# Mutating a minibinder against the copper chaperone PCu(A)C

The binder covered a stretch of β-strands and neighbouring loops on the copper chaperone PCu(A)C from Kordiimonas, a surface that mixes methionines and small residues with polar side chains and several arginines. Every structure here was computed, and the labels "better" and "poorer" reflect predictions, not measured affinities.

Target sequence: MKKLLLSTLILIANFYTPAASMHEGDDHVHGLEISQPWARQTGNRTVSAAIYMNVANKGAFLDQLIDVTSDAAERVQVHQSLEQDGIMRMHHVSALPIAPNENLAFEPGGYHIMLTRLASPLKEGDIFPVTLTFEKAGDVTVHVLVTGIAGLQE

Starting binder, 94 residues: QKLSKIDKGMLEAIDKIIEEFKKLIEEYKDNPEILERLKAQLINTEEMKEKFIKLLETASPKAKKTFFYIIIDLSLVDDDYSIEVPVSFLNEEE

The predicted pose of the binder on its target:
């Protein structure tokens, strides 16, 4: 305990390392940021749901989204709906690279987290956890807001 | 109040998804577990189509297209089958 506090003391005493130079450098190394995760309500159905969000890599290194989990569904996978030659198809994405300074949108008709065989219906206003596992950053747990029709952009 | 060419195309694409589920239900009639999931998908897609039709009169073109893509994303949910959806009509003018 005291040895860990001495390490914390070094951080507390970072008078030598101004926040603008040292702490911002550390943020760049581990800077995965997930924002506005949402899913449309399912009424009384438990078939499937899709989670949309924004993923930004504000760090200095390439990372990959390699797994997603949630108790909300039996299967949780990253999918991509993709149009080629006027035909929309979907495939499972087992590893999704996110480059330094990349802002990757999960949006309808593109990348999304697919929930299959829901444990219960998703009701507007519900909030539920989803854990994204990045190869370098590790586990990041976010809270998905369940929306009604208002979750659609006008 | 006339449906645009794009709106008609989206409706036709949703109807194609519904017809593909009906074909898959016949294909998997002897596999109760897959059949139950396909039937649930068909019902879900039919319900979403009803909601989409209500949106056609009042929603912006962007909101209609967004909901259409959500229907597509949800329709391709199972590893046991695949569905392809023609969408070239989305690049056409009304």
């Amino acid at each position: 305990m005291k040895k860990l506090l001495l390490s914390t003391l070094i951080l507390i005493a970072n008078f030598y390392t101004p926040a603008a130079s040292m702490h911002e450098g550390d943020d760049h190394v581990h800077g995965l940021e997930i924002s506005q995760p949402w899913a449309r309500q399912t009424g009384n159905r438990t078939v499937s749901a899709a989670i949309y969000m924004n993923v930004a890599n504000k760090g200095a290194f390439l990372d990959q989204l390699i797994d997603v989990t949630s108790d909300a569904a039996e299967r949780v996978q990253v999918h991509q709906s993709l149009e080629q030659d006027g035909i929309m198809r979907m495939h499972h994405v087992s590893a999704l690279p996110i480059a330094p300074n990349e802002n990757l949108a999960f949006e309808p008709g593109g990348y999304h987290i697919m929930l299959t065989r829901l444990a219960s219906p998703l009701k507007e206003g519900d909030i539920f956890p989803v854990t994204l596992t990045f190869e370098k950053a590790g586990d990041v747990t976010v809270h998905v807001l369940v929306t009604g029709i208002a979750g659609l952009q006008e | 109040q006339k449906l645009s060419k794009i709106d008609k195309g989206m409706l036709e694409a949703i109807d194609k998804i519904i017809e593909e589920f009906k074909k898959l239900i016949e294909e998997y009639k002897d596999n109760p577990e897959i059949l139950e999931r396909l039937k649930a998908q068909l019902i879900n897609t039919e319900e979403m189509k009803e909601k989409f039709i209500k949106l056609l009169e009042t929603a912006s073109p962007k909101a209609k297209k967004t909901f259409f893509y959500i229907i597509i994303d949800l329709s391709l949910v199972d590893d046991d089958y695949s569905i392809e959806v023609p969408v070239s009509f989305l690049n056409e003018e009304e």

In the starting model, the binder's third helix lay across the strands, with Ile70, Asp73, Leu74 and Leu76 facing the target. Its second helix ran past target Arg40, Arg45 and Val47, and its tail followed target Gly86 to Arg89. Each variant was made from, and compared with, the parent sequence, meaning the best design up to that point.

## Ala40→Gly / Glu47→Met / Val87→Ala

With Ala40→Gly / Glu47→Met / Val87→Ala, the variant was neither a better nor a poorer predicted binder, and the starting design remained the parent. Methionine gave up the salt bridge from binder Glu47 to target Arg45, while Gly40 remained at the fringe. Binder Ala87 lost contact with target Glu83 but still touched Met88 and kept its backbone hydrogen bond to Gly86. The salt bridge therefore seemed dispensable in this combination.

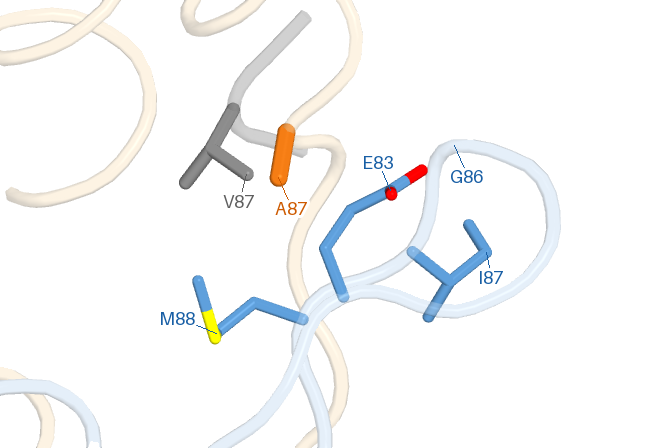
Val87→Ala beside target Glu83, Gly86, Ile87 and Met88, with the old side chain in gray, the new one in orange and target residues in blue. Here and below, any dashes link polar atoms that lie close in one sampled model; the discussion ignores those that don't recur across predictions.

## Ala40→Ile / Lys51→Leu / Val77→Trp

Ala40→Ile / Lys51→Leu / Val77→Trp gave a far poorer predicted binder, which could not be placed reliably on the target. In the parent, binder Ala40 had grazed target Val47, Lys51 had sat near the like-charged Arg40, and Val77 had rested against Met114. A bulky tryptophan may not have fitted there, but the mutations were not separated.

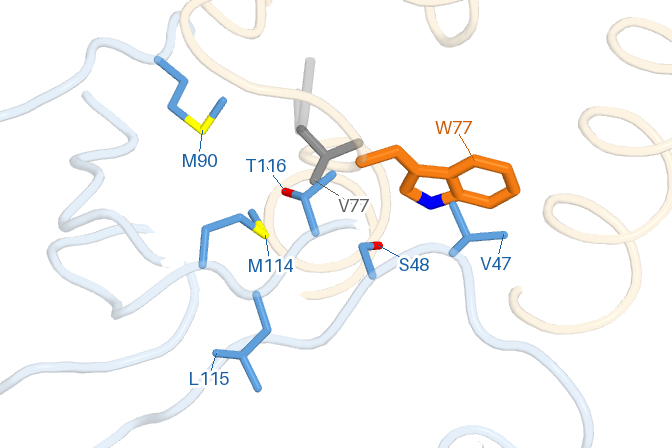
Val77→Trp, laid onto the parent's pose, near target Val47, Ser48, Met90 and Met114.

## Ser60→His / Ile70→His / Asp73→Trp

The Ser60→His / Ile70→His / Asp73→Trp variant was a much poorer predicted binder. Binder Ile70 had nestled against target Trp38, Tyr52 and Pro108, whereas histidine reached only Arg40. Trp73 lay against target Ser81, Met90 and His112 without the aspartate's hydrogen bonds to Tyr52, Ser81 and the Gly109 backbone. Binder position 60 had no lasting contact either way, so the losses on the third helix were the likelier cause.

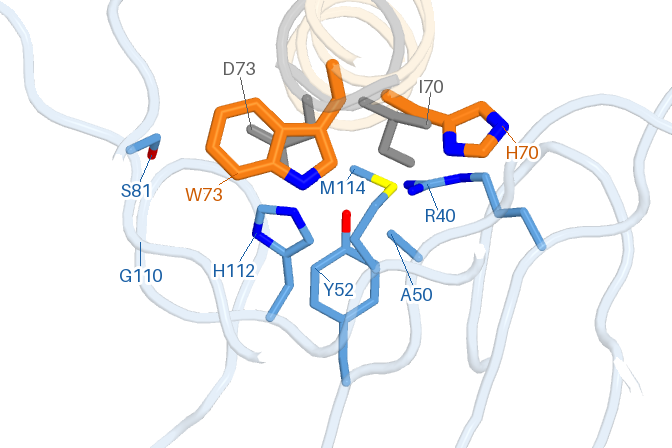
Asp73→Trp and Ile70→His among target Arg40, Tyr52, Ser81 and His112.

## Leu55→Glu / Phe67→Glu / Leu74→Arg

Leu55→Glu / Phe67→Glu / Leu74→Arg made a far poorer predicted binder, with no dependable model of the complex. Binder Phe67 had leaned on target Arg40, and Leu74 had covered Ser48, Ala49 and Ala50, while Leu55 had no lasting target contact. Charging these hydrophobic positions may have disturbed the interface, the binder's own fold, or both.

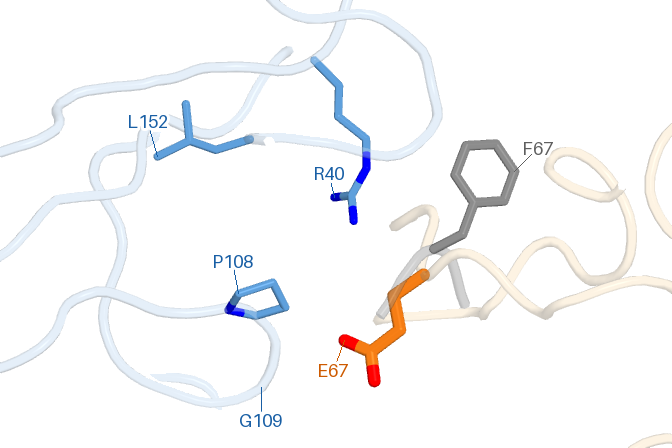
Phe67→Glu with target Arg40, Pro108, Gly109 and Leu152.

## Ser60→Asp / Val77→Gly / Pro86→Asp

Ser60→Asp / Val77→Gly / Pro86→Asp also yielded a much poorer predicted binder, whose position on the target was uncertain. Binder Val77 had touched target Met114, Pro86 had touched Ile87, and Ser60 had lacked a steady partner. Replacing the rigid proline might have loosened the tail, although no single mutation could be blamed.

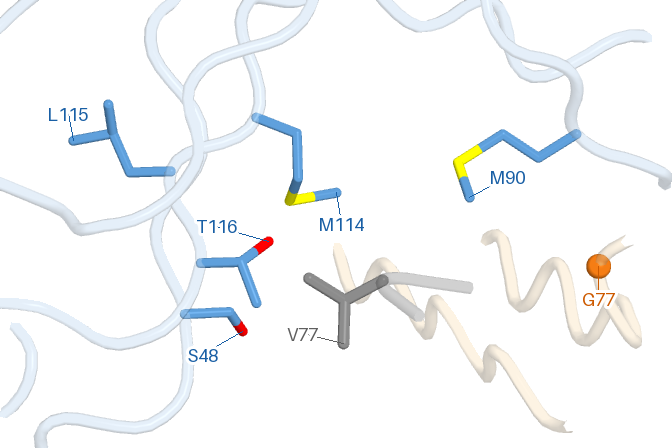
Val77→Gly, superimposed on the parent's pose, near target Ser48, Met90 and Met114.

## Ile83→Leu

Ile83→Leu produced a better predicted binder and became the parent sequence. Both side chains at this binder loop position only brushed target Met88, so the contacts did not explain the gain. Leucine, which branches farther from the backbone, may have suited the loop's shape better.

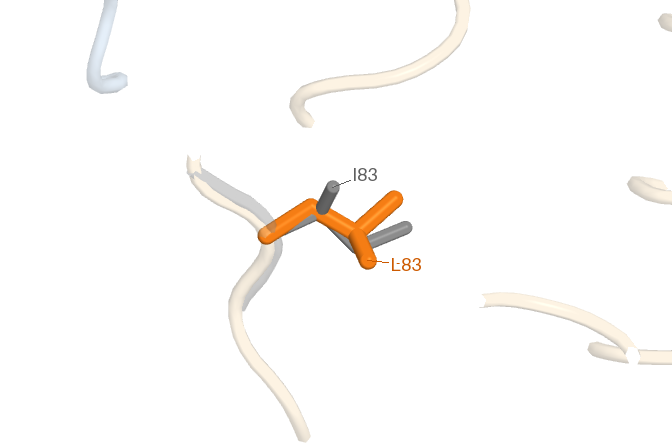
Ile83→Leu, with no target residue close enough to be drawn.

## Ser88→Asp

The Ser88→Asp variant was a poorer predicted binder than the new parent. Binder residue 88 kept its backbone hydrogen bond to target Gly86, and the added charge found no partner. Elsewhere, binder Leu74 lost touch with target Ser48 and Thr66 with Leu152, while the second helix gained contacts with Arg40 and Arg45. These shifts offered no clear explanation.

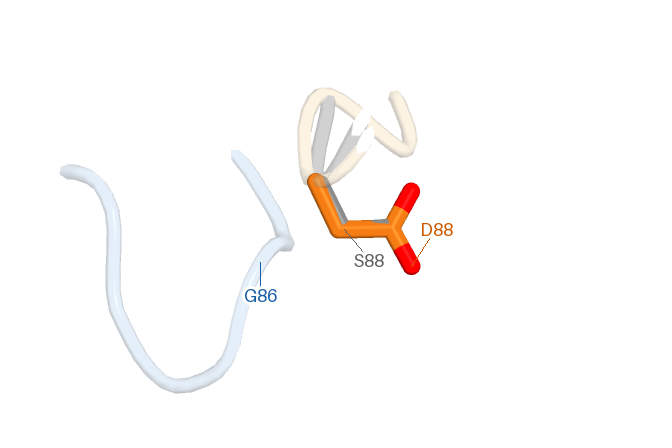
Ser88→Asp next to target Gly86.

## Gln41→His

Gln41→His left the design about as good a predicted binder as before and was not carried forward. Histidine lay against target Val47 just as glutamine had, suggesting that either polar side chain could serve at this edge. Binder Leu76 traded target Met88 and Arg89 for His79, with no evident net effect.

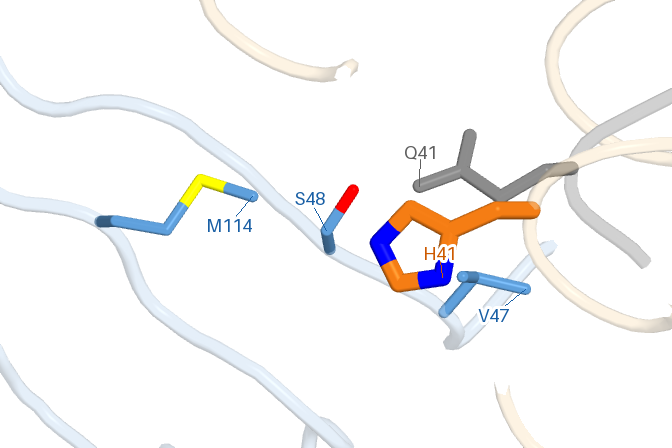
Gln41→His beside target Val47, Ser48 and Met114.

## Gln41→Tyr / Asn44→Glu / Asp73→Tyr

After Gln41→Tyr / Asn44→Glu / Asp73→Tyr, the design was a far poorer predicted binder and had no trustworthy placement. Binder Gln41 had rested on target Val47, and Asn44 had skimmed Arg45 and Val47. Asp73 had been closely enclosed by target Tyr52, Ser81, Pro108, Gly109 and His112. A large ring there was a plausible culprit, given the earlier tryptophan variant, though neither was tested alone.

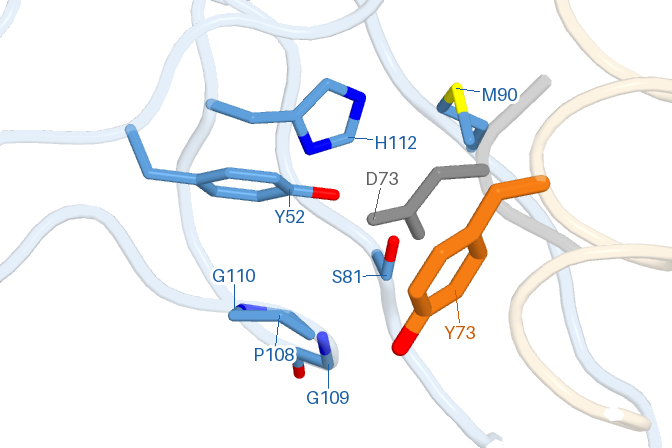
Asp73→Tyr amid target Tyr52, Ser81, Gly109 and His112.

## Tyr69→Phe

Tyr69→Phe was an essentially unchanged predicted binder, so the parent kept its tyrosine. Phenylalanine covered the same target residues, Met88, Pro108 and Gly109. The hydroxyl apparently added little to this largely nonpolar contact.

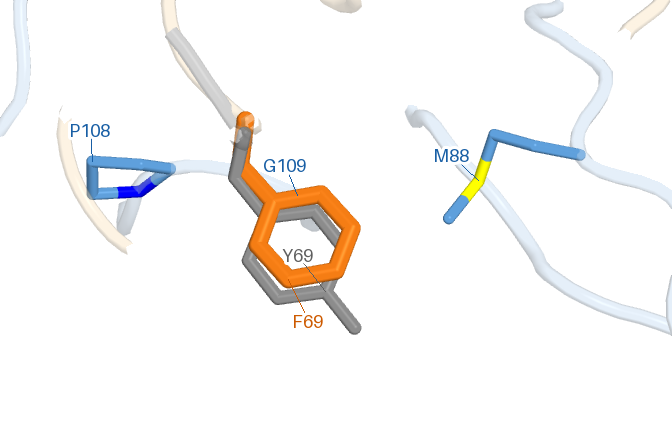
Tyr69→Phe against target Met88, Pro108 and Gly109.

## Tyr69→Leu / Asp73→Glu / Leu74→Ile

Combining Tyr69→Leu / Asp73→Glu / Leu74→Ile gave a poorer predicted binder. Binder Leu69 retained the tyrosine's partners, and Glu73 kept the aspartate's hydrogen bonds while also pressing against target Ser81 and Met90. Ile74 no longer reached target Ala50, and binder Leu76 came away from Met88 and Arg89. The reshaped helix face may have fitted less snugly.

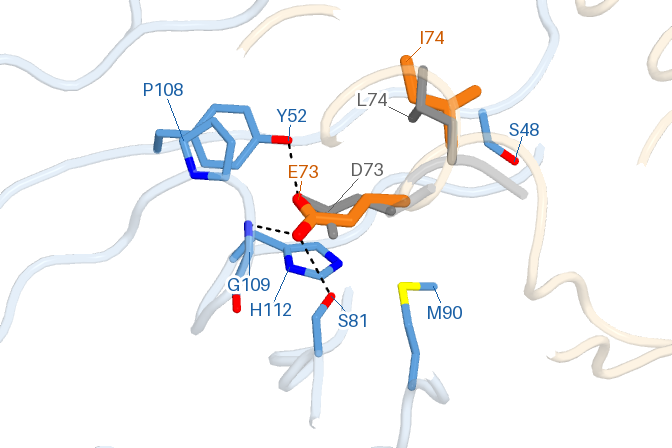
Asp73→Glu and Leu74→Ile with target Ser48, Tyr52, Ser81, Met90 and His112.

## Ser60→Leu / Lys62→Arg / Tyr69→Trp

A much poorer predicted binder came from Ser60→Leu / Lys62→Arg / Tyr69→Trp. Binder Trp69 still met target Met88, Pro108 and Gly109, but nearby Ile72 lost Met88. Leu60 gave up the serine's faint contact with target Glu154, and binder residue 62 stayed unengaged. The larger ring may have displaced the helix, though these modest changes did not account for so large a drop.

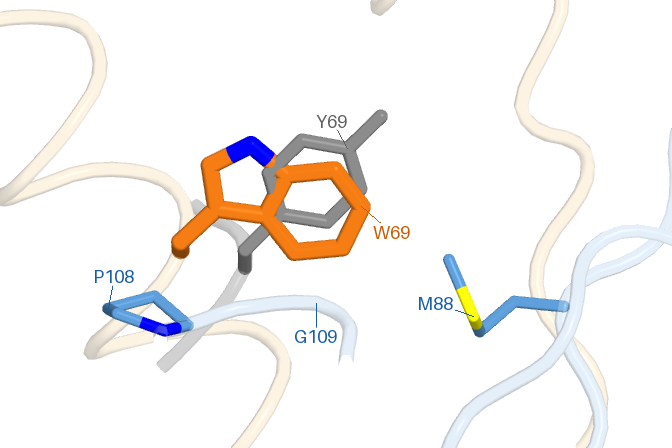
Tyr69→Trp over target Met88, Pro108 and Gly109.

## Asp73→Thr / Asp79→Asn / Glu84→Asp

Asp73→Thr / Asp79→Asn / Glu84→Asp was a far poorer predicted binder. Binder Thr73 touched only target His112, losing the hydrogen bonds to Tyr52, Ser81 and Gly109. Neutral Asn79 forfeited the salt bridge to target Arg75, whereas Asp84 preserved the one to Arg89. Either lost carboxylate could have contributed.

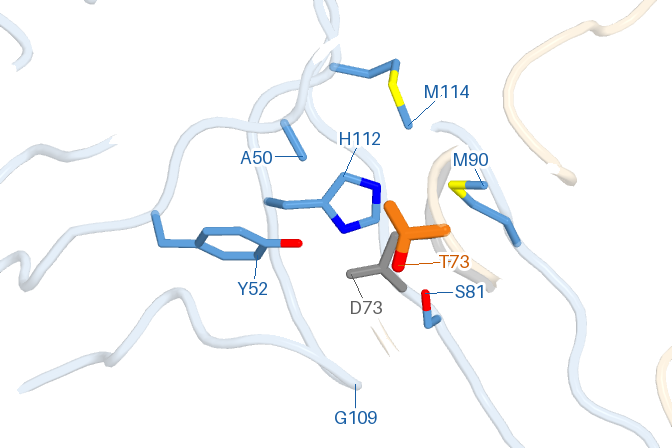
Asp73→Thr facing target Tyr52, Ser81, Gly109 and His112.

## Leu74→Gln / Asp78→Arg / Leu83→Val

With Leu74→Gln / Asp78→Arg / Leu83→Val, the result was a much poorer predicted binder. Binder Gln74 made a backbone hydrogen bond with target Ser48 and still touched Ala49, but lost Ala50. Arg78 brought positive charge near target Arg75, and Val83, like leucine, only grazed Met88. A polar side chain over the alanines, charge repulsion and the return of β-branching at binder position 83 were all possible costs.

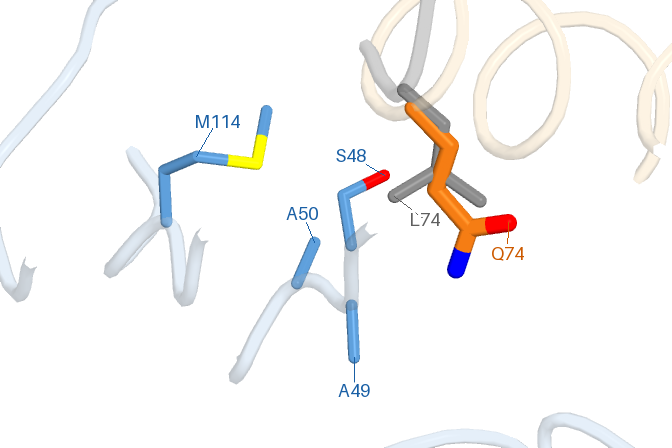
Leu74→Gln beside target Ser48, Ala49, Ala50 and Met114.

## Asp73→Glu

On its own, Asp73→Glu made a poorer predicted binder. Glutamate preserved the charge and the hydrogen bonds to target Tyr52, Ser81 and Gly109, and added close contact with Ser81 and Met90. As in the earlier glutamate variant, binder Leu76 lost target Met88 and Arg89. The extra methylene probably made the side chain too long for the helix to sit as before.

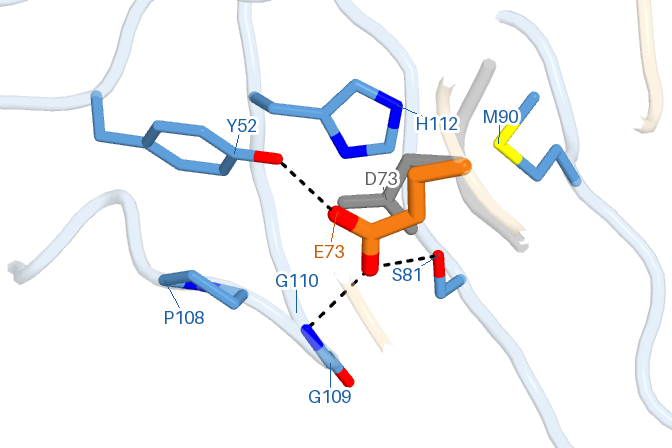
Asp73→Glu among target Tyr52, Ser81, Met90, Gly109 and His112.

## Lys51→Arg / Ile70→Leu / Asp73→Glu

Lys51→Arg / Ile70→Leu / Asp73→Glu led to a far poorer predicted binder. Binder Arg51 lay against target Thr42 and Ile149, where lysine had been close to Arg40. Leu70 kept target Arg40 and Tyr52 but lost Trp38 and Pro108, and Glu73 held its hydrogen bonds but also lost Pro108. The drop exceeded that of glutamate alone, implicating the other mutations, perhaps through leucine's looser fit.

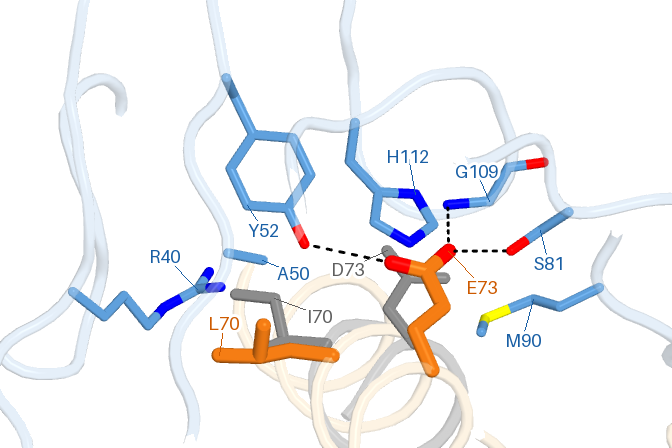
Asp73→Glu and Ile70→Leu with target Arg40, Tyr52, Ser81 and Gly109.

## Asp73→Asn

The single mutation Asp73→Asn gave a much poorer predicted binder. Asparagine still hydrogen-bonded to target Tyr52 and Ser81 and touched His112, but lost the Gly109 backbone bond and the Pro108 contact. Because the two side chains are nearly the same size, this suggested that the site favored a charged carboxylate, with both oxygens able to accept hydrogen bonds.

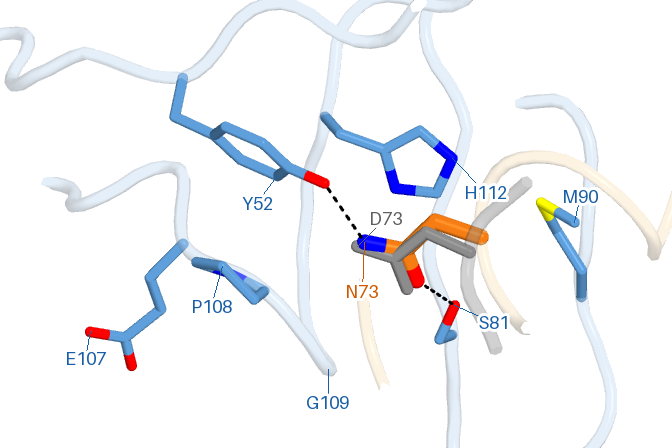
Asp73→Asn surrounded by target Tyr52, Ser81, Pro108, Gly109 and His112.

## Lys51→Gln / Phe67→Leu / Val77→Gly

Lys51→Gln / Phe67→Leu / Val77→Gly was a better predicted binder and replaced the parent sequence. Where binder Lys51 had placed positive charge beside target Arg40, glutamine hydrogen-bonded to that arginine and touched Ile149. Leu67 maintained the phenylalanine's contact with Arg40. Gly77 was marginal, as valine had been in this parent, so glycine alone was unlikely to explain the earlier Val77→Gly variant's decline.

Elsewhere, binder Gln41 gained a hydrogen bond to target Ser48, while Asp79 lost its salt bridge to Arg75. Turning repulsion at Arg40 into a hydrogen bond was a plausible reason for the gain, but no variant isolated it.

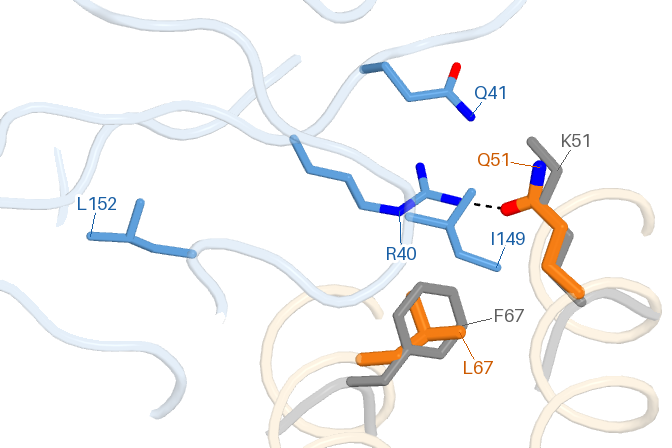
Lys51→Gln and Phe67→Leu near target Arg40, Gln41, Ile149 and Leu152.

## The final design

The best design carried Lys51→Gln / Phe67→Leu / Val77→Gly / Ile83→Leu. It was a far better predicted binder than the starting sequence, and its interface was modelled with confidence.

Final sequence: QKLSKIDKGMLEAIDKIIEEFKKLIEEYKDNPEILERLKAQLINTEEMKEQFIKLLETASPKAKKTLFYIIIDLSLGDDDYSLEVPVSFLNEEE

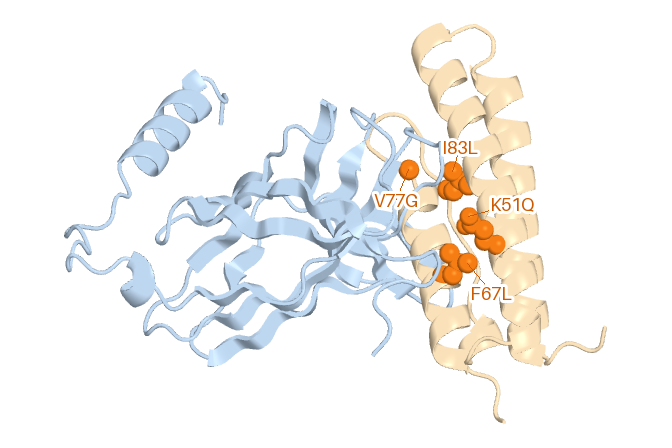
The final complex, with the target in pale blue, the binder in pale orange and the side chains that differ from the start as orange spheres.

## What this target wants from a binder

The predictions most clearly favored aspartate at binder position 73, hydrogen-bonded to target Tyr52, Ser81 and the Gly109 backbone. Lengthening it was costly, and neutralizing it more so. Around it, they favored nonpolar side chains: Ile70 against target Trp38, Tyr52 and Pro108, Leu74 over Ser48 and Ala49, and tyrosine or phenylalanine at 69 against Pro108 and Gly109. The evidence for 70 and 74 came only from combined mutations. Binder Leu76 covered target Met88 and Met90 but was never varied.

At the edges, the best model met target Arg40 with neutral Gln51 and Leu67, and paired binder Glu47, Asp78 and Glu84 with target Arg45, Arg75 and Arg89, respectively. The tail attached through backbone hydrogen bonds to target Gly86 and Met88, with leucine favored over isoleucine at binder position 83.

The predictions argued against any tested replacement of binder Asp73 and against aspartate at 88. More tentatively, they disfavored tryptophan at 69 or 77, polar or charged residues at 70 and 74, and added positive charge facing the target's arginines.